The binder covers a surface of its target, a corrinoid adenosyltransferase from unclassified Mycoplasmatota, where helices bearing tyrosines and aliphatic side chains lie beside a short strand and several loops. All structures here are computer models, and every effect on binding is predicted by evaluating a modelled interface rather than measured.

Target sequence (possibly one domain of the enzyme): MKIYTKKGDSGETDLLVRRVKKNDLHIEVNGQIDEVMATILVAKQHINDQKTLEILDQIHYTFYQMAYEIALDDINQCKVFEKDVDFLENEIDSMDEKLEKLTKFIQLDENPAQAWLNMCRVKSRALERVLVELDSHKKINPYTLKYVNRLSDFFFTLGRSH

Starting minibinder, 63 residues: EIIRITLETPEGLQFLYFLLNLLSASDDDDDDDDDDDDDNYVVVNEKGDLVVKYNGKIYIFEN

Predicted complex (target, then binder):
Amino acid sequence: MKIYTKKGDSGETDLLVRRVKKNDLHIEVNGQIDEVMATILVAKQHINDQKTLEILDQIHYTFYQMAYEIALDDINQCKVFEKDVDFLENEIDSMDEKLEKLTKFIQLDENPAQAWLNMCRVKSRALERVLVELDSHKKINPYTLKYVNRLSDFFFTLGRSH
Amino acid sequence: EIIRITLETPEGLQFLYFLLNLLSASDDDDDDDDDDDDDNYVVVNEKGDLVVKYNGKIYIFEN
């Protein structure tokens, strides 16, 4: 499929209404988004379960929407929604039904898949910190904050399942 | 040149992400905002579309 067309039409100056200015914090957020996405792709190299791979692909796709939303920088143009948070919560609940209750601290390091899923958890927490900081300067989409918060729980639970 | 990219498909969104990361890498240590190199930028047009200028090309991301 082609992702572009070459249609030269009217002048670009008529299209410029609002300049989105990048600052150091937006750059940091973009970098942290990229780190989570890259880490998910590494984790996928160690996972053979097709259902799990599809879930990770959906999360990866949601991160593209998140990057788009951050670039728009407009609370009226949100791209992460309540349904995206619901998706994570439903998957966590589904896995929890099959897992034993935790009664002690565990390490997620028994195999490469588990270790890299734990790294996804760590990177999700790092992203959450910069998003919270961004939100403190200018309110961002609360579902994005909730999504990333839930995502660390998701990766923890998924790591326990591997 | 003006290139229109649809965001109705995953490929357009992936390309937007790629460009945004290129812009971030280019702008780390310096801003050179007056020369031929030009005015790489990210803006939102009247229709709410994200418009990215990179290396002399203008990409309009339509949803």

The binder's first helix lies against the target's helices, while its second strand pairs with the target backbone from V17 to V20. Each round makes replacements in the template, the best binder so far, and is compared with it.

## Round 1: I5→E

With I5→E, predicted binding is weaker. In the template, this first-strand isoleucine rests against target I3 and Y4, whereas the variant cannot be placed reliably. A carboxylate probably suits these largely nonpolar neighbours poorly, and the template is kept.

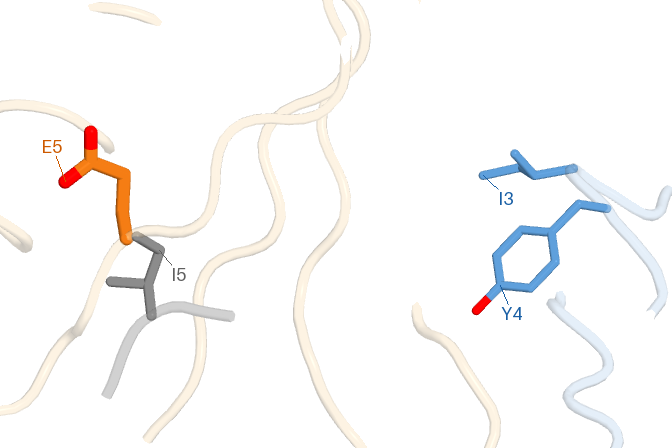
I5→E near target I3 and Y4, with the old side chain gray, the new one orange and target residues blue. Here and below, any dashes link polar atoms that lie close in one sampled model; the text goes by what most predictions agree on, which may be fewer bonds.

## Round 2: E46→Q and L50→E

Computed binding goes down sharply with E46→Q and L50→E, and no dependable pose emerges. Binder E46 originally touches target V17 from a loop, and L50, on the third strand, sits against target Y68, A71 and L72. Charging that hydrophobic contact is the likelier cause, although neither replacement is tested alone.

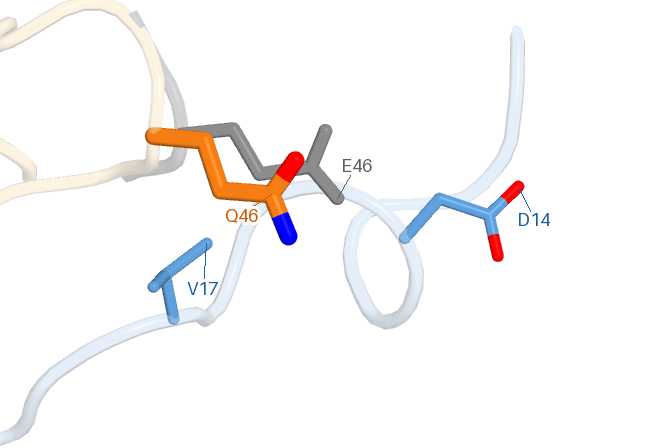
E46→Q near target D14 and V17, with the variant laid onto the earlier pose.

## Round 3: E46→I

The replacement E46→I leaves predicted binding essentially unchanged. The isoleucine gives up the contact with target V17 and only grazes D14, L15 and L16, while binder V42 gains contact with target V20. Position 46 apparently does not need its charge, but the starting design remains the template.

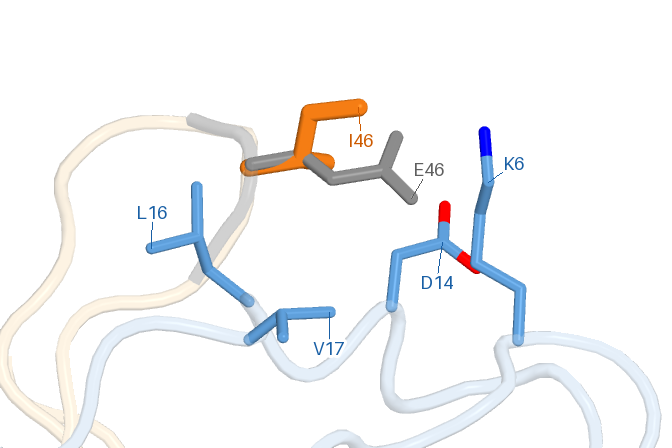
E46→I with target K6, D14, L16 and V17.

## Round 4: V43→A

The modelled interaction gets stronger with V43→A. Both side chains contact target L16 and R19 from the second strand. Binder V42 gains contact with target V20, but it also did so in round 3 without benefit, so the contacts do not explain the improvement. A smaller side chain may let the paired strands settle more comfortably. This variant becomes the template.

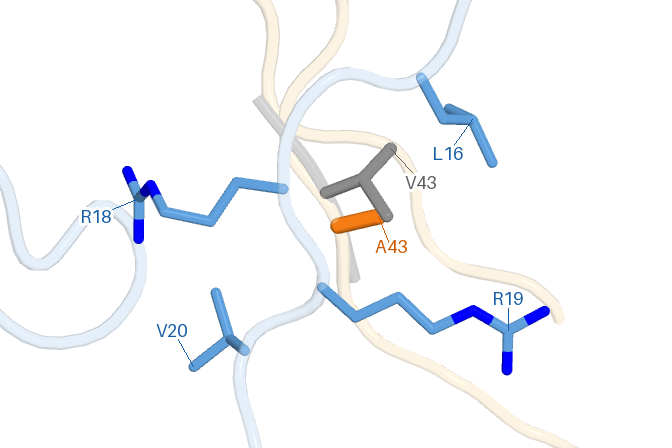
V43→A beside target L16, R18, R19 and V20.

## Round 5: L13→N and S24→T

The variant carrying L13→N and S24→T is expected to be a much weaker binder. Leucine 13 of the binder's helix nestles among target Y61, Y64, Q65 and Y68. Asparagine retains Y64 and hydrogen-bonds to Q65, but loses Y61 and Y68, and binder P10 also leaves Y61. Further along the helix, threonine touches target N30 without the serine's hydrogen bond. Lost nonpolar contact with the tyrosines plausibly dominates, and the pair is dropped.

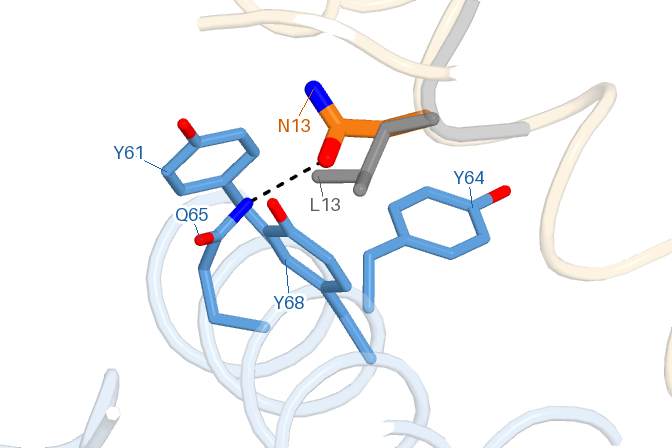
L13→N among target Y61, Y64, Q65 and Y68.

## Round 6: R4→L and V42→F

Together, R4→L and V42→F make the modelled interaction weaker. Position 4 keeps its backbone hydrogen bond to target T5, and position 42 keeps both its backbone bond and its packing with target V20. These unchanged contacts leave the decline unexplained, and neither replacement is retained.

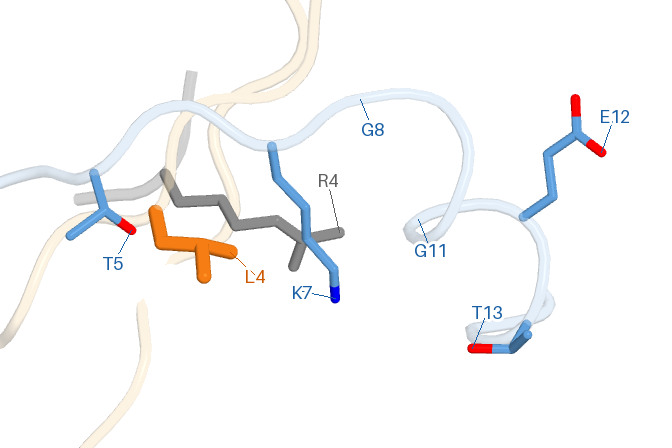
R4→L near target T5, K7, E12 and T13.

## Round 7: L50→D and E62→N

Predicted binding is far weaker after L50→D and E62→N, with no trustworthy placement of the binder. In the template, fourth-strand E62 only brushes target T5, whereas L50 covers target Y68, A71 and L72. Both variants with an acid at position 50 fare badly, suggesting that this patch needs a nonpolar partner, though each carries a second replacement.

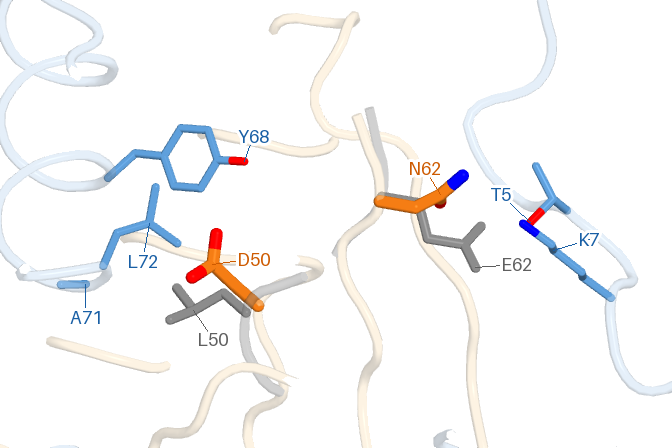
L50→D and E62→N, laid onto the earlier pose, with target T5, K7, Y68, A71 and L72.

## Round 8: V44→L and N45→R

Combining V44→L with N45→R sends computed binding steeply down. Leucine preserves the backbone bonds to target V17 and R18 but loses valine's packing against R18. Arginine forfeits the asparagine's hydrogen bond to the target T13 backbone and only skims L15, L16 and V17. Binder E46 gains contact with V17, yet the pair is rejected. Valine's β-branched shape favors strands, which may contribute to the difference.

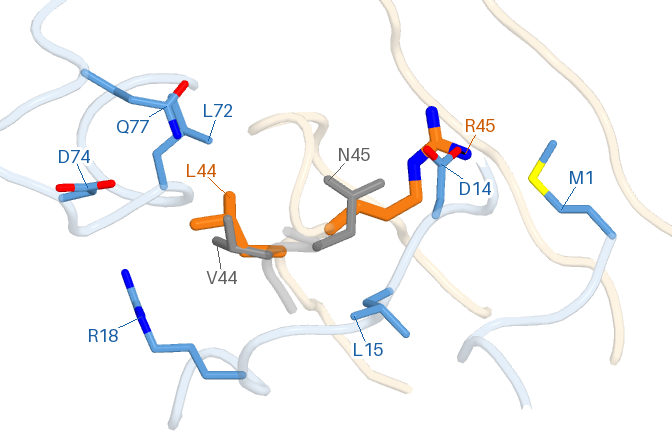
V44→L and N45→R with target D14, L15, R18 and L72 among their neighbours.

## Round 9: Y17→F and D28→L

With Y17→F and D28→L, the design is expected to be a stronger binder. Both sit in the first helix. Phenylalanine gives up the tyrosine's hydrogen bond to target D34, still contacts D34, M37, Y64 and A67, and adds I33. Leucine reaches target K22, where aspartate had no lasting contact, and binder N21 now touches target N30.

The ring may fit its mostly nonpolar pocket better without a hydroxyl, and leucine can lie along a lysine's hydrocarbon stem. Their contributions cannot be separated, and both enter the template.

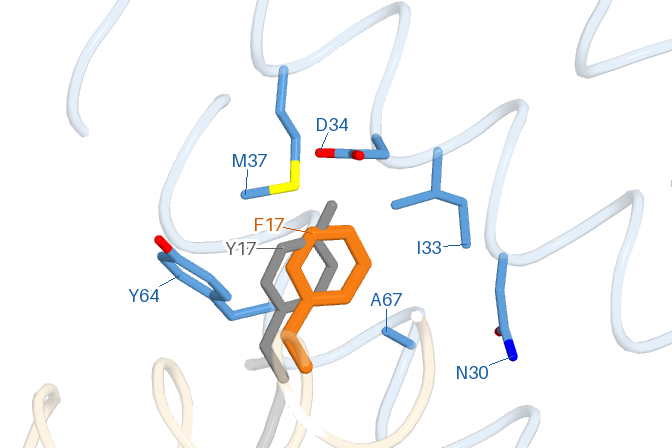
Y17→F among target N30, I33, D34, M37, Y64 and A67.

## Round 10: D31→E

Computed binding holds steady with D31→E. This position lies in the binder's acidic loop, and neither side chain makes a persistent contact with the target. Lengthening it while keeping the charge seems immaterial, so the template stands.

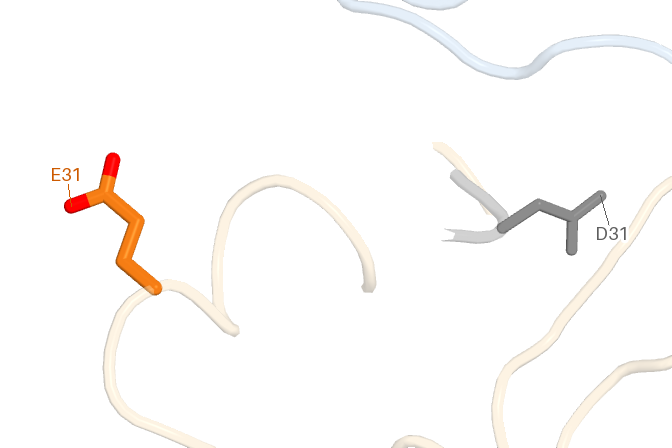
D31→E, with the old binder laid onto the new pose and no target residue close enough to draw.

## Round 11: Y41→E and V44→Y

The modelled interaction gets much weaker with Y41→E and V44→Y. On the second strand, glutamate 41 forms a salt bridge with target R19 but loses the tyrosine's contact with target L16. Tyrosine 44 reaches target V20 and L72 and hydrogen-bonds to the L72 backbone, while losing the backbone bond to V17 and the packing against R18. Binder P10 also leaves target Y61. The new contacts apparently cannot make up for disturbed strand pairing and lost packing, and the variant is discarded.

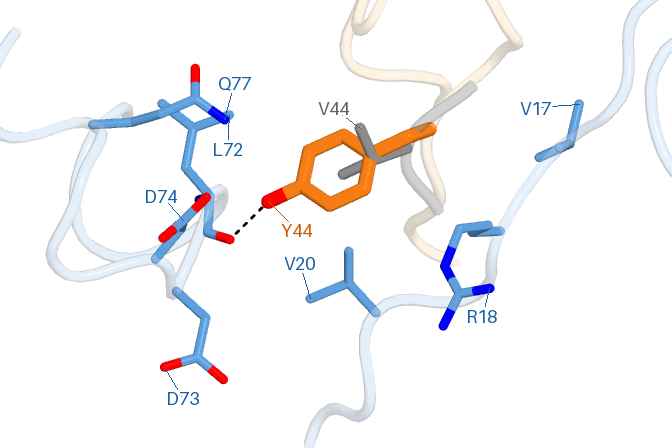
V44→Y with target V17, R18, V20 and L72.

## Round 12: V44→E and V51→Y

For V44→E with V51→Y, predicted binding is much weaker. The pose shifts and the strands pair differently: position 44 bonds to the backbone of target L16 instead of V17 and R18, and binder V42 bonds to R18 instead of V20. The glutamate touches target L72 and sits close to the like-charged D74, while third-strand position 51 moves from target L16 to L15.

Binder D39 gains a salt bridge with target R19 and S24 meets target I27, but P10 loses target Y61. The slipped pairing and charge repulsion are plausible causes, and the template is unchanged.

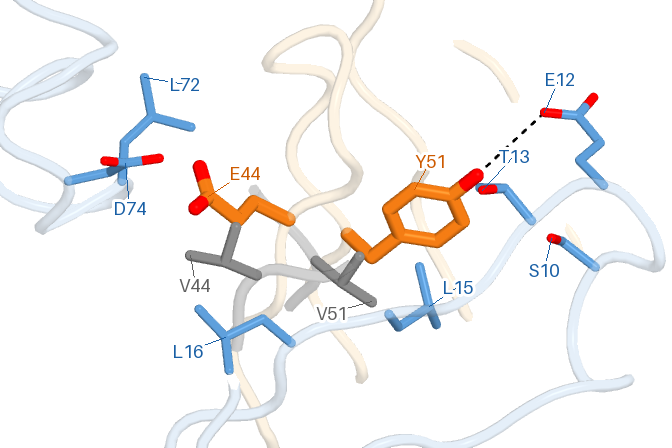
V44→E and V51→Y near target L15, L16, L72 and D74.

## Round 13: Q14→E and G48→S

Little happens to computed binding with Q14→E and G48→S. Helix position 14 still leans on target Y64, and position 48 stays at the fringe of target L72 and Q77. Elsewhere, binder R4 gains a hydrogen bond to the target E12 backbone, and N63 loses one to target Y68. The pair seems tolerated but is not adopted.

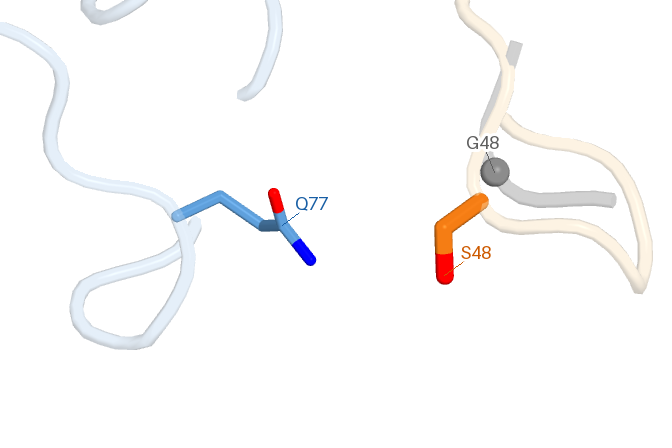
G48→S beside target Q77.

## Round 14: V42→D and A43→E

A large drop in predicted binding follows V42→D and A43→E. Aspartate loses the valine's backbone bond to target V20 and its close packing with V20 and K22. Glutamate keeps target L16 and R19 and adds a salt bridge to R19. Binder V44 trades target R18 for L72, which binder L50 loses. As in round 11, a salt bridge to R19 fails to rescue a variant with disrupted strand pairing, and the pair is dropped.

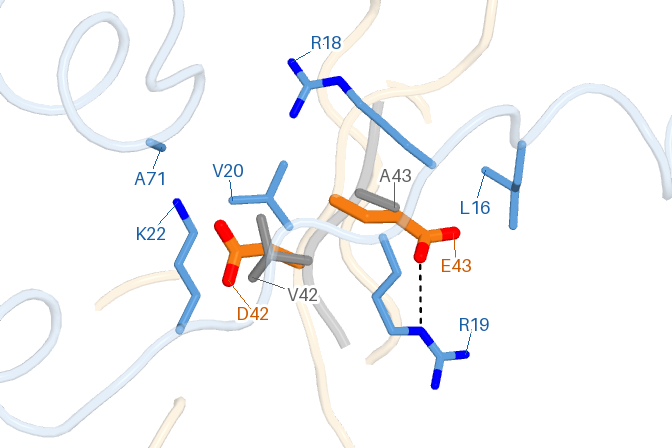
V42→D and A43→E with target L16, R19, V20 and K22.

## Round 15: Q14→Y and D31→W

Introducing Q14→Y and D31→W leaves the modelled interaction about as strong as before. Tyrosine contacts target Y64 as glutamine did, although binder L13 loses its own contact with Y64. Tryptophan in the acidic loop finds no stable partner on the target. Neither ring appears to add useful contact, and neither is kept.

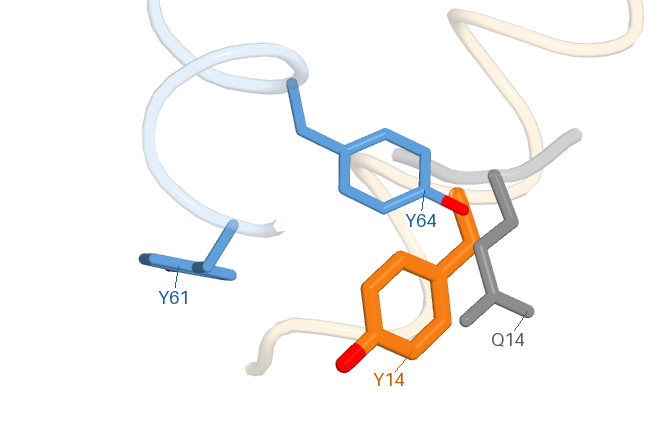
Q14→Y beside target Y61 and Y64.

## Round 16: S24→Y and N63→D

Computed binding goes up with S24→Y and N63→D. Where the helix serine only grazed target I27, tyrosine spreads across K22, I27 and N30. At the binder's C-terminus, aspartate keeps the hydrogen bond to target Y68, packs against that residue and adds a salt bridge to target K79. Binder D27 also forms a salt bridge with K22, and N21 exchanges its packing against N30 for a hydrogen bond.

Broader coverage and complementary charge could both help, so neither replacement takes sole credit. Both join the template.

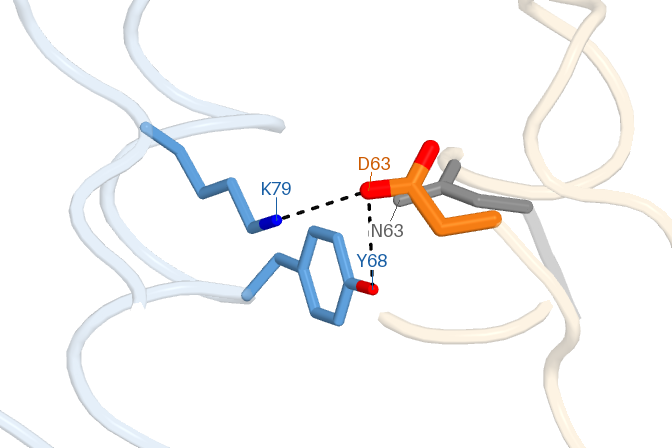
N63→D with target Y68 and K79.

## Round 17: F15→W

The F15→W variant is expected to be a weaker binder. Neither ring at this helix position maintains a target contact, so the interface offers no direct explanation. The larger indole might disturb the binder's own packing. Phenylalanine stays.

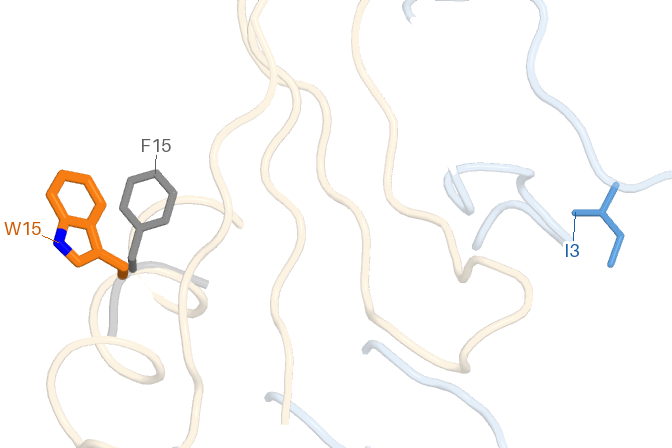
F15→W near target I3.

## Round 18: L16→H and N45→A

After L16→H and N45→A, predicted binding is far weaker and the binder's position becomes uncertain. In the template, binder L16 lies against target Y68, while N45 makes only glancing contact with target L15, L16 and V17. A polar imidazole may substitute poorly for leucine beside Y68, but position 45 also changed in the unfavorable round 8 and could contribute. Both replacements are rejected.

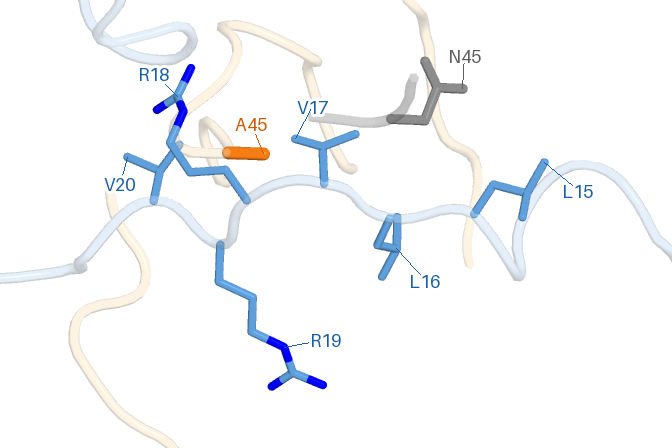
N45→A, laid onto the earlier pose, beside target L15 through V20.

## Round 19: D27→K and E46→A

With D27→K and E46→A, computed binding stays roughly level. Lysine loses the salt bridge to target K22 but still touches it, hydrogen-bonds to its backbone and reaches target I27. Alanine keeps the backbone bond to target L15, exchanging contact with L15 and V17 for T13. These trades may offset one another, and the template is retained.

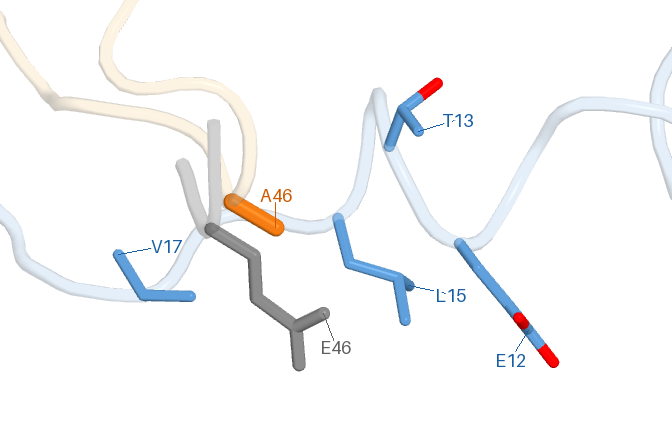
E46→A with target E12, T13, L15 and V17.

## The final design

The best design overall is the round 16 template, which carries Y17→F, S24→Y, D28→L, V43→A and N63→D. Its predicted binding is much stronger than that of the start, and its interface is modelled with confidence.

Final sequence: EIIRITLETPEGLQFLFFLLNLLYASDLDDDDDDDDDDDNYVAVNEKGDLVVKYNGKIYIFED

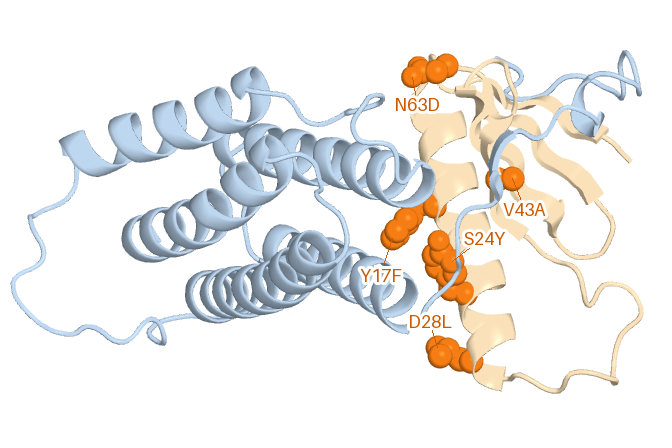
The whole final complex, with the target pale blue, the binder pale orange and side chains that differ from the start as orange spheres.

The predictions favor nonpolar coverage of the target's helices. Binder L13 sits among target Y61, Y64, Q65 and Y68, binder L16 and L50 also meet Y68, and F17 occupies the pocket lined by target I33, M37, Y64 and A67. Variants with polar or acidic residues at binder positions 13, 16 or 50 all fare badly, though always alongside another replacement. Position 5 prefers isoleucine to glutamate, and position 15 phenylalanine to tryptophan.

Along the target's V17 to V20 segment, the models favor intact backbone pairing with compact side chains: V42, A43 and V44 of the binder. Variants placing larger or acidic residues there have weaker predicted binding, even when they gain a salt bridge to target R19.

At the margins, the favored design sets Y24 and L28 against the target's K22 and I27 region and D63 beside target K79, each introduced as part of a pair. Binder positions 14, 31 and 46 accept varied side chains with no predicted gain.